Q: The target is the KANL3/Tex30 alpha/beta hydrolase-like domain-containing protein: MLAAGEAGLVDGLLLLSYPLHPPGRPSELRTAHLPKLTAPTVFAHGSRDPFGSLEEIEAARTLIAAPTSLVAVRGAGHDLFRVPRRAGADVAAEIVAAFLGLVG

The starting antibody Fv, numbered sequentially along each chain: VH: QVQLVQSGAEVRKPGASVTVSCKTSGYNFLKHNIVWVRQAPGQGLEWMGVIDIAINQPYFAQKFKGRVTLTRDTSTSTVFMELSSLRSDDTAIYYCARELGYDDNGLYVEAFEFWGQGTLVTVSS VL: DIVMTQSPLSLPVTPGEAASISCRSSQSLLDDDGNAYLDWYLQKPGQSPQLLIYLASKRFTGVPHRFSGSGSGTEFTLKISRVEAEDVGVYYCMQSLDDPTFGQGTKVEIK

Modelled complex:
């Protein structure tokens, strides 16, 4: 959570596969620093990620007071760039576009 | 008990649109995605798309992109599938189904565990 | 799209006999952790499909133990150890590693 303690240091945050909770323990949320974030924040998250569901990430990002968005990568697990029939460069381009759109 | 109850049979002419509803009950609507599958008379099953309920995001089979719209109404726990520019080969039974979701190990399982009763859509001139 | 091929397409059976249906995918259905994204469904006459097996071998709640799934990679099998009259219908395999696709179906009927 580097940016949470350094408000105004960065133009925006990109959180790739944020480990919201341990696999199989969804009540053990790692959300304590999210309300402290002041930069626009993009989450990029796989629909098969065991560290958090898309629903859980959607709820968690509401804790951030700055603008946020979620790039859902259907079929991806914790490794966002390993998706059947999608080149990793295409996934990266989608994420970068969402980031530039939010911070720009 | 989990139930998915679909709207009744529809008859349309080519070029029209149709909307099929899928009202869910017996579970937390936001915790499971809803898929749509169709079956033409005497034919097999064909996946059309899925809507991620929690984030309100649809995904479509390539064949149906541009003709299918999936929406949800959280106040009534209902999903809607609209198919436009209908053709005679769109005559089929349309099913909604619920994805199983996360298992005890945290793996997201995309198996279709509960199905609606099906809705016959007939497209004829 | 991942192509799913079932055999046989028609399977006449005598009650009490075993039955076996195979399903082959055009590419591996395994993720990096070894999970196989292969399901089996039964559609009884006049009914909606029902889930039997998911992740290749896991029996869905309430499914009789005479149904078992096996296989990995590109080749999968559904077995019915002792076919009962209520088991007639069309059996479909489906993959969900990518956008879901179904096999053509196997019609099981009493001969």
């Amino acid at each position: 959570m580097l940016a949470a303690g350094e408000a105004g240091l960065v133009d925006g945050l990109l959180l790739l596969s944020y480990p919201l909770h341990p696999p199989g323990r969804p009540s053990e949320l790692r959300t304590a620093h999210l309300p402290k974030l002041t930069a626009p924040t993009v989450f990029a998250h796989g629909s098969r990620d065991p560290f958090g569901s898309l629903e859980e990430i959607e709820a968690a990002r509401t804790l951030i007071a700055a603008p946020t968005s979620l790039v859902a990568v259907r079929g991806a697990g914790h490794d966002l760039f390993r998706v059947p029939r999608r080149a990793g460069a295409d996934v990266a381009a989608e994420i970068v576009a969402a980031f530039l759109g939010l911070v720009g | 008990q989990v139930q998915l109850v679909q709207s009744g049979a529809e008859v349309r002419k080519p070029g029209a649109s149709v909307t099929v509803s899928c009202k869910t009950s017996g579970y937390n609507f936001l915790k499971h995605n809803i898929v749509w599958v169709r079956q033409a008379p005497g034919q097999g099953l064909e996946w059309m798309g899925v809507i991620d309920i929690a984030i309100n995001q649809p995904y479509f089979a390539q064949k149906f992109k541009g003709r299918v719209t999936l929406t949800r109404d959280t106040s009534t726990s209902t999903v809607f599938m609209e198919l436009s520019s209908l053709r005679s080969d769109d005559t089929a039974i349309y099913y909604c189904a619920r994805e199983l979701g996360y298992d005890d190990n945290g793996l997201y399982v995309e198996a279709f565990e509960f199905w609606g009763q099906g809705t016959l859509v007939t497209v004829s001139s | 799209d991942i192509v799913m091929t079932q055999s046989p397409l028609s399977l006449p059976v005598t009650p009490g006999e075993a039955a076996s249906i195979s399903c082959r995918s055009s590419q591996s259905l395994l993720d990096d952790d070894g999970n196989a994204y292969l399901d089996w469904y039964l559609q009884k006459p006049g009914q909606s499909p029902q889930l039997l097996i998911y992740l290749a071998s896991k029996r869905f709640t309430g499914v009789p133990h005479r149904f078992s799934g096996s296989g990995s990679g590109t080749e999968f099998t559904l077995k019915i150890s002792r076919v009962e009259a209520e088991d007639v219908g069309v059996y479909y395999c489906m993959q969900s590693l990518d956008d879901p696709t179904f096999g053509q179906g196997t019609k099981v009927e009493i001969k």

A: All structures and binding effects here are computed, not measured.

Q: The first trial is VH A54I/E110P. A54, in CDR-H2, rests against target E55, and E110, in CDR-H3, forms a salt bridge with target R48. What happens?

A: Predicted affinity is lower, and the variant cannot be placed reliably on the target. Proline cannot keep the salt bridge, and isoleucine may crowd E55, but either explanation is tentative.

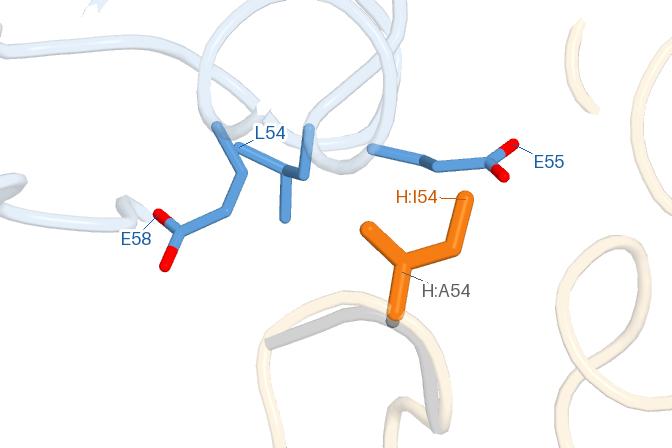
VH A54I, overlaid on the earlier pose near target L54, E55 and E58, with the old side chain gray, the new one orange and target residues blue. Here and below, any dashes link polar atoms that lie close in one sampled model; the text goes by what most predictions agree on, which may be fewer bonds.

Q: What about VH N105Q with VL L97W? N105, in CDR-H3, has no consistent contact. L97, in CDR-L3, lies against target P84 and makes a backbone hydrogen bond to target R48.

A: Predicted affinity is much higher, and this becomes the parent sequence. W97 keeps both interactions, while Q105 grazes target P23 and G24. VH Y102 gains contact with target R48 and D49, although VL D32 and Y37 lose packing against target R82 and R48, respectively. Tryptophan's broad ring plausibly suits the proline surface, but the swaps' contributions cannot be separated.

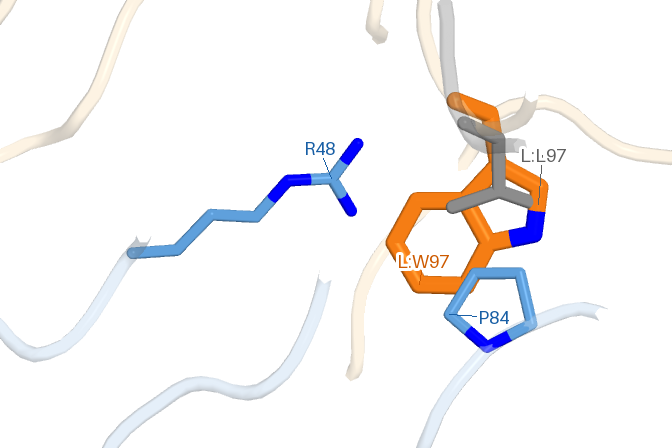
VL L97W beside target R48 and P84.

Q: Next is VH K31N with VL D98N. K31, in CDR-H1, pairs with target E55. D98, in CDR-L3, contacts target P84 and R85, forming a salt bridge with the arginine.

A: The pair lowers predicted affinity. N31 only brushes E55, while N98 stays against R85 with a backbone hydrogen bond. Neutral amides cannot replace the charge pairing, which probably costs something at one or both sites.

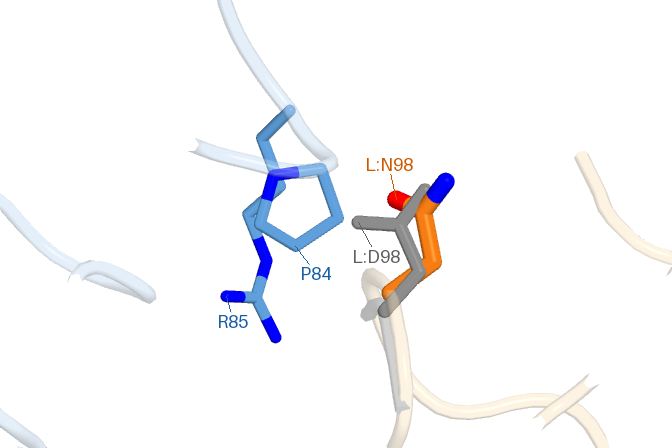
VL D98N with target P84 and R85.

Q: And VH E110P together with VL D98N, at the residues paired with target R48 and R85?

A: Predicted affinity is much lower. P110 hardly reaches R48, N98 retains only target P84, and VL W97 loses its backbone bond to R48. Weakening the hold on R48 looks costly, though neither swap appears alone.

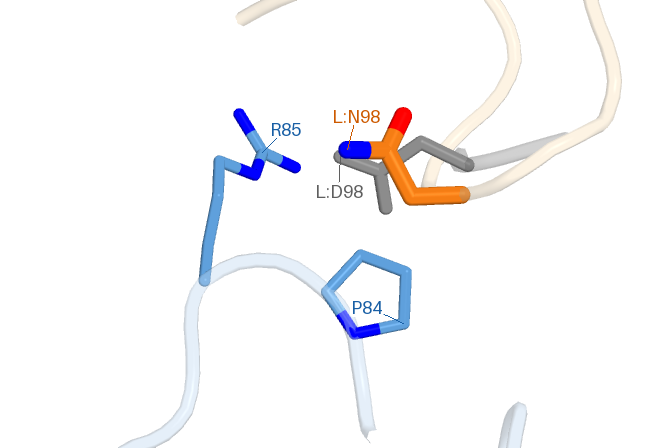
VL D98N near target P84 and R85.

Q: VH G106, in CDR-H3, skims target G24 and P50. What does G106A do?

A: Predicted affinity is about the same, so the parent sequence stays. Alanine settles against target P23, apparently a tolerated contact of little value.

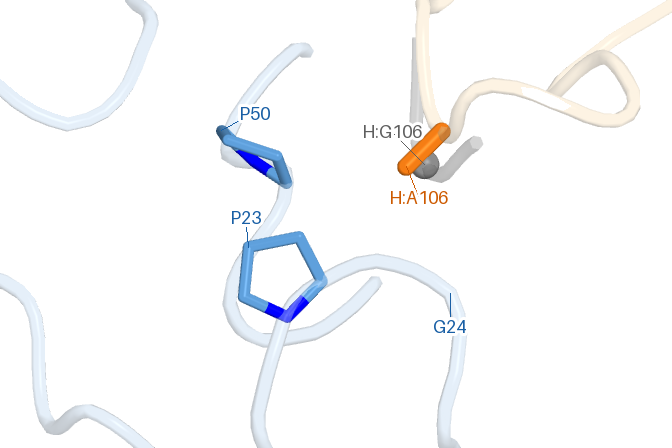
VH G106A with target P23, G24 and P50.

Q: How about VH D104S with VL P100R? D104, in CDR-H3, is at the fringe of target G24, and P100, in CDR-L3, just reaches target R74.

A: This gives lower predicted affinity. S104 still grazes G24, while R100 brings a positive charge close to R74. Repulsion is a likely cause, though losing proline's rigidity or the aspartate could also matter.

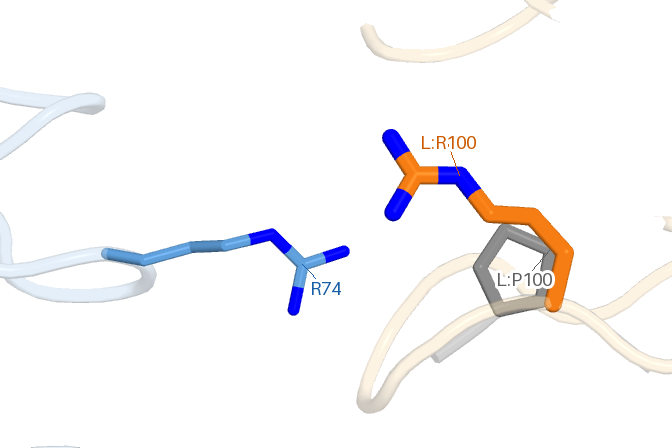
VL P100R beside target R74.

Q: VH P58, in CDR-H2, has no lasting contact with the target. What follows from P58K?

A: Predicted affinity is far lower. Lysine makes no steady contact either, but VH Y102 loses its packing against target R48 and D49. VH E110 gains a salt bridge to target R74, and VL Y37 regains R48. These distant shifts suggest that proline helps shape the binding surface.

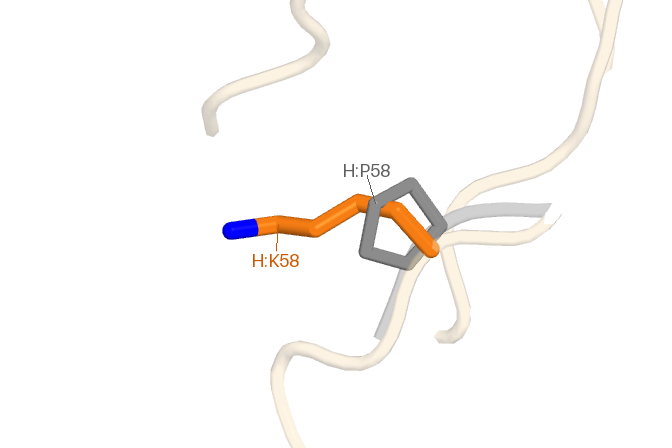
VH P58K, with no target residue close enough to draw.

Q: Now take VL S96T/D99I in CDR-L3. S96 makes a backbone hydrogen bond to target R48, and D99 a salt bridge with target R74.

A: The result is lower predicted affinity. T96 preserves the bond, but I99 gives up R74 and merely brushes target R85. VH E99 pairs with R74 instead, seemingly without making up for the lost aspartate.

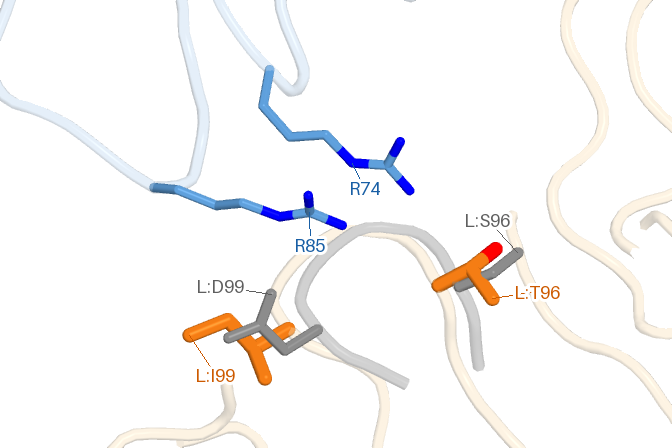
VL S96T/D99I with target R74 and R85.

Q: What of VH L107R/Y108N in CDR-H3? L107 has no regular contact, and Y108 leans on target R48.

A: Predicted affinity is higher, and both swaps join the parent sequence. N108 stays against R48 and adds a hydrogen bond to the backbone of target S47, although VH Y102 loses contact with R48. The small amide may suit this loop's exposed backbone. R107 finds no steady partner, but an indirect contribution remains possible.

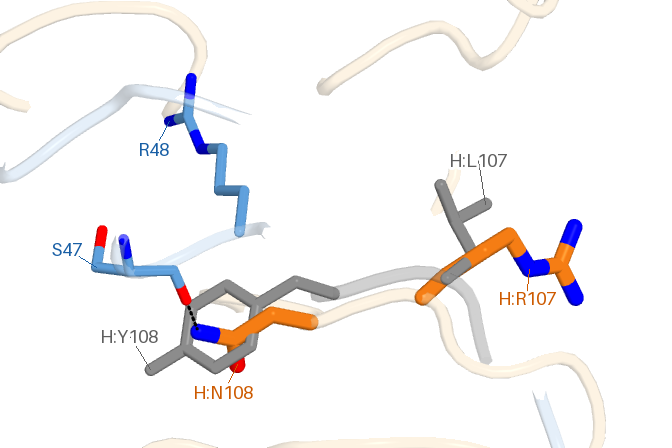
VH L107R/Y108N near target S47 and R48.

Q: VH Y59, in CDR-H2, lies against target R74. How does Y59Q fare?

A: It has much lower predicted affinity. Glutamine still contacts R74, but VH I55 loses its packing with target L54. An aromatic face probably supports the arginine, and the neighboring CDR-H2 contacts, better than a flexible amide.

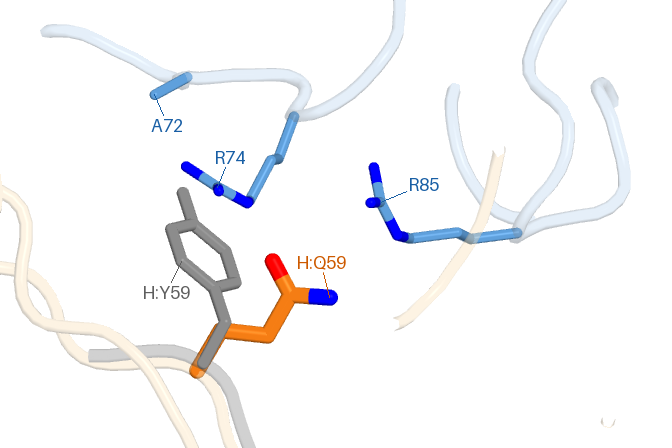
VH Y59Q with target A72, R74 and R85.

Q: VH D52, also in CDR-H2, makes only glancing contact with target L54. What about D52Y?

A: Predicted affinity is higher, and Y52 enters the parent sequence. The ring fits against target S47, L54 and R74. It likely fills space that aspartate left open, offering a better surface to both leucine and arginine.

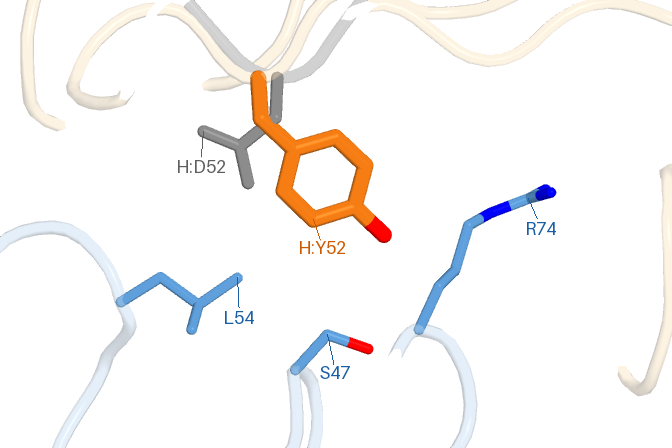
VH D52Y among target S47, L54 and R74.

Q: Then comes VH Y52F/G106A, with Y52 against target S47, L54 and R74, and G106 skimming target G24 and P50.

A: Predicted affinity is essentially unchanged, and neither swap is kept. F52 holds the same contacts, and A106 meets target P23 and P50. Since G106A alone made little difference earlier, the ring at VH 52 seems to matter more than its hydroxyl.

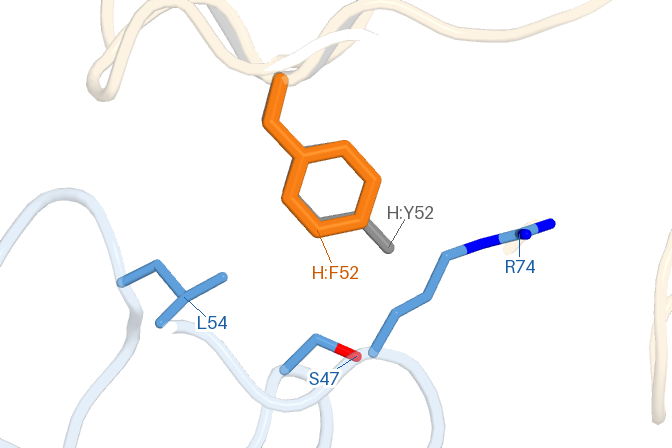
VH Y52F among target S47, L54 and R74.

Q: What about VH L30Y with VL D98M? L30, in CDR-H1, grazes target E55, while D98 lies against target R85 in a salt bridge.

A: Predicted affinity holds about level, so the parent sequence stands. Y30 remains peripheral, and M98 lies along target P84 and R85. Nonpolar contact may offset the lost charge pair, so an acid does not appear essential here.

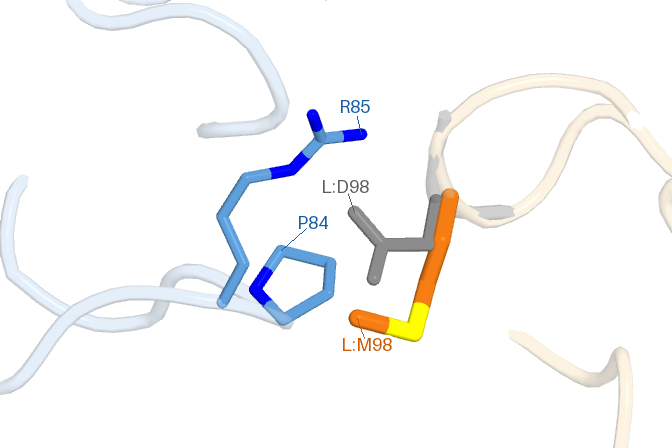
VL D98M with target P84 and R85.

Q: And VH L30Y with VL D99R? L30 is at the edge of target E55, and D99 pairs with target R74.

A: Here predicted affinity is much lower. Y30 again just grazes E55, while R99 abandons the salt bridge and approaches the like charge of target R85. VH Y52 gains a hydrogen bond to R74, but VH I55 loses target L54. VH Y102 trades its bonds to the backbone of target S47 and D49 for target H21 and the S53 backbone. Charge reversal is the likelier cause, since L30Y was tolerated alongside D98M.

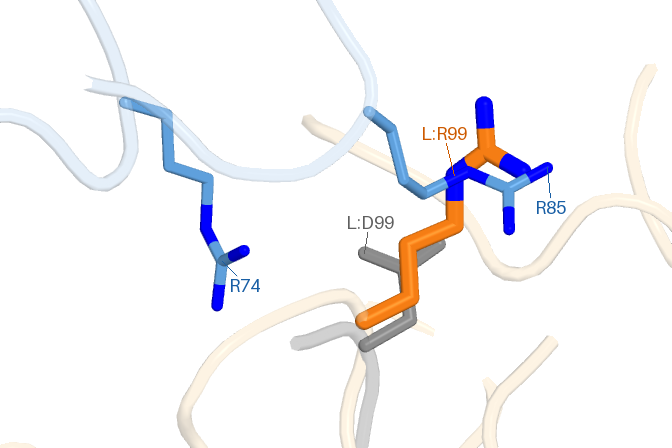
VL D99R with target R74 and R85.

Q: VH F112, in CDR-H3, makes no sustained contact with the target. What does F112I bring?

A: Lower predicted affinity. I112 has no steady contact either, yet VH Y52, I55 and Y102 rearrange as in the previous trial. Phenylalanine may support the loop from within the antibody.

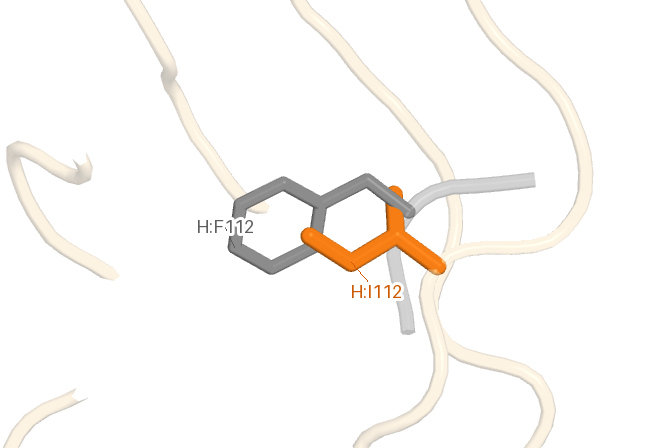
VH F112I, with no target residue near enough to show.

Q: Which design is best overall?

A: The one carrying VH D52Y/N105Q/L107R/Y108N and VL L97W, with a confidently modelled interface and much higher predicted affinity than the start: VH: QVQLVQSGAEVRKPGASVTVSCKTSGYNFLKHNIVWVRQAPGQGLEWMGVIYIAINQPYFAQKFKGRVTLTRDTSTSTVFMELSSLRSDDTAIYYCARELGYDDQGRNVEAFEFWGQGTLVTVSS VL: DIVMTQSPLSLPVTPGEAASISCRSSQSLLDDDGNAYLDWYLQKPGQSPQLLIYLASKRFTGVPHRFSGSGSGTEFTLKISRVEAEDVGVYYCMQSWDDPTFGQGTKVEIK

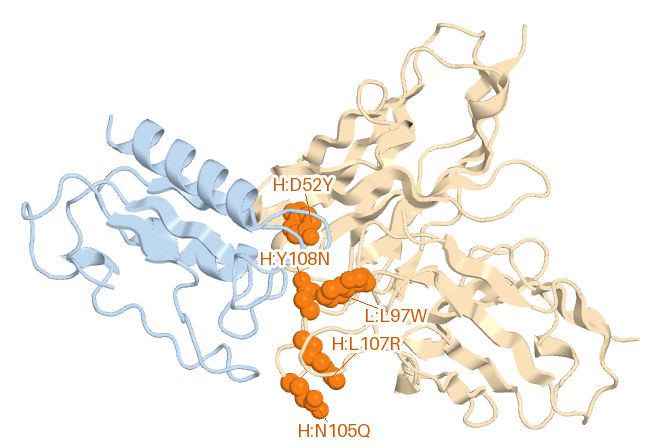
The final complex, with the target pale blue, the binder pale orange and side chains that differ from the start as orange spheres.

Q: What does this target want from a binder?

A: The predictions favor acids and aromatic rings around its arginines. Target R74 is met by rings at VH 52 and 59, framework VH W47 and the acid VL D99. Target R48 pairs with VH E110, contacts VL Y37 and takes backbone hydrogen bonds from VL S96 and W97, whose large ring also covers target P84. VH Y102 and the small, polar VH N108 bond to the target backbone around R48.

On the target's helix, the favored design sets VH K31 and A54 against E55, and nonpolar VH I55 against L54 and E58. VL D32 and D98 pair with target R82 and R85, though methionine appears tolerable at VL 98.

The predictions argue against positive charge at VL 99 or 100, proline at VH 110 and loss of the ring at VH 59. They also favor keeping VH P58 and F112, which seem to matter without steadily touching the target.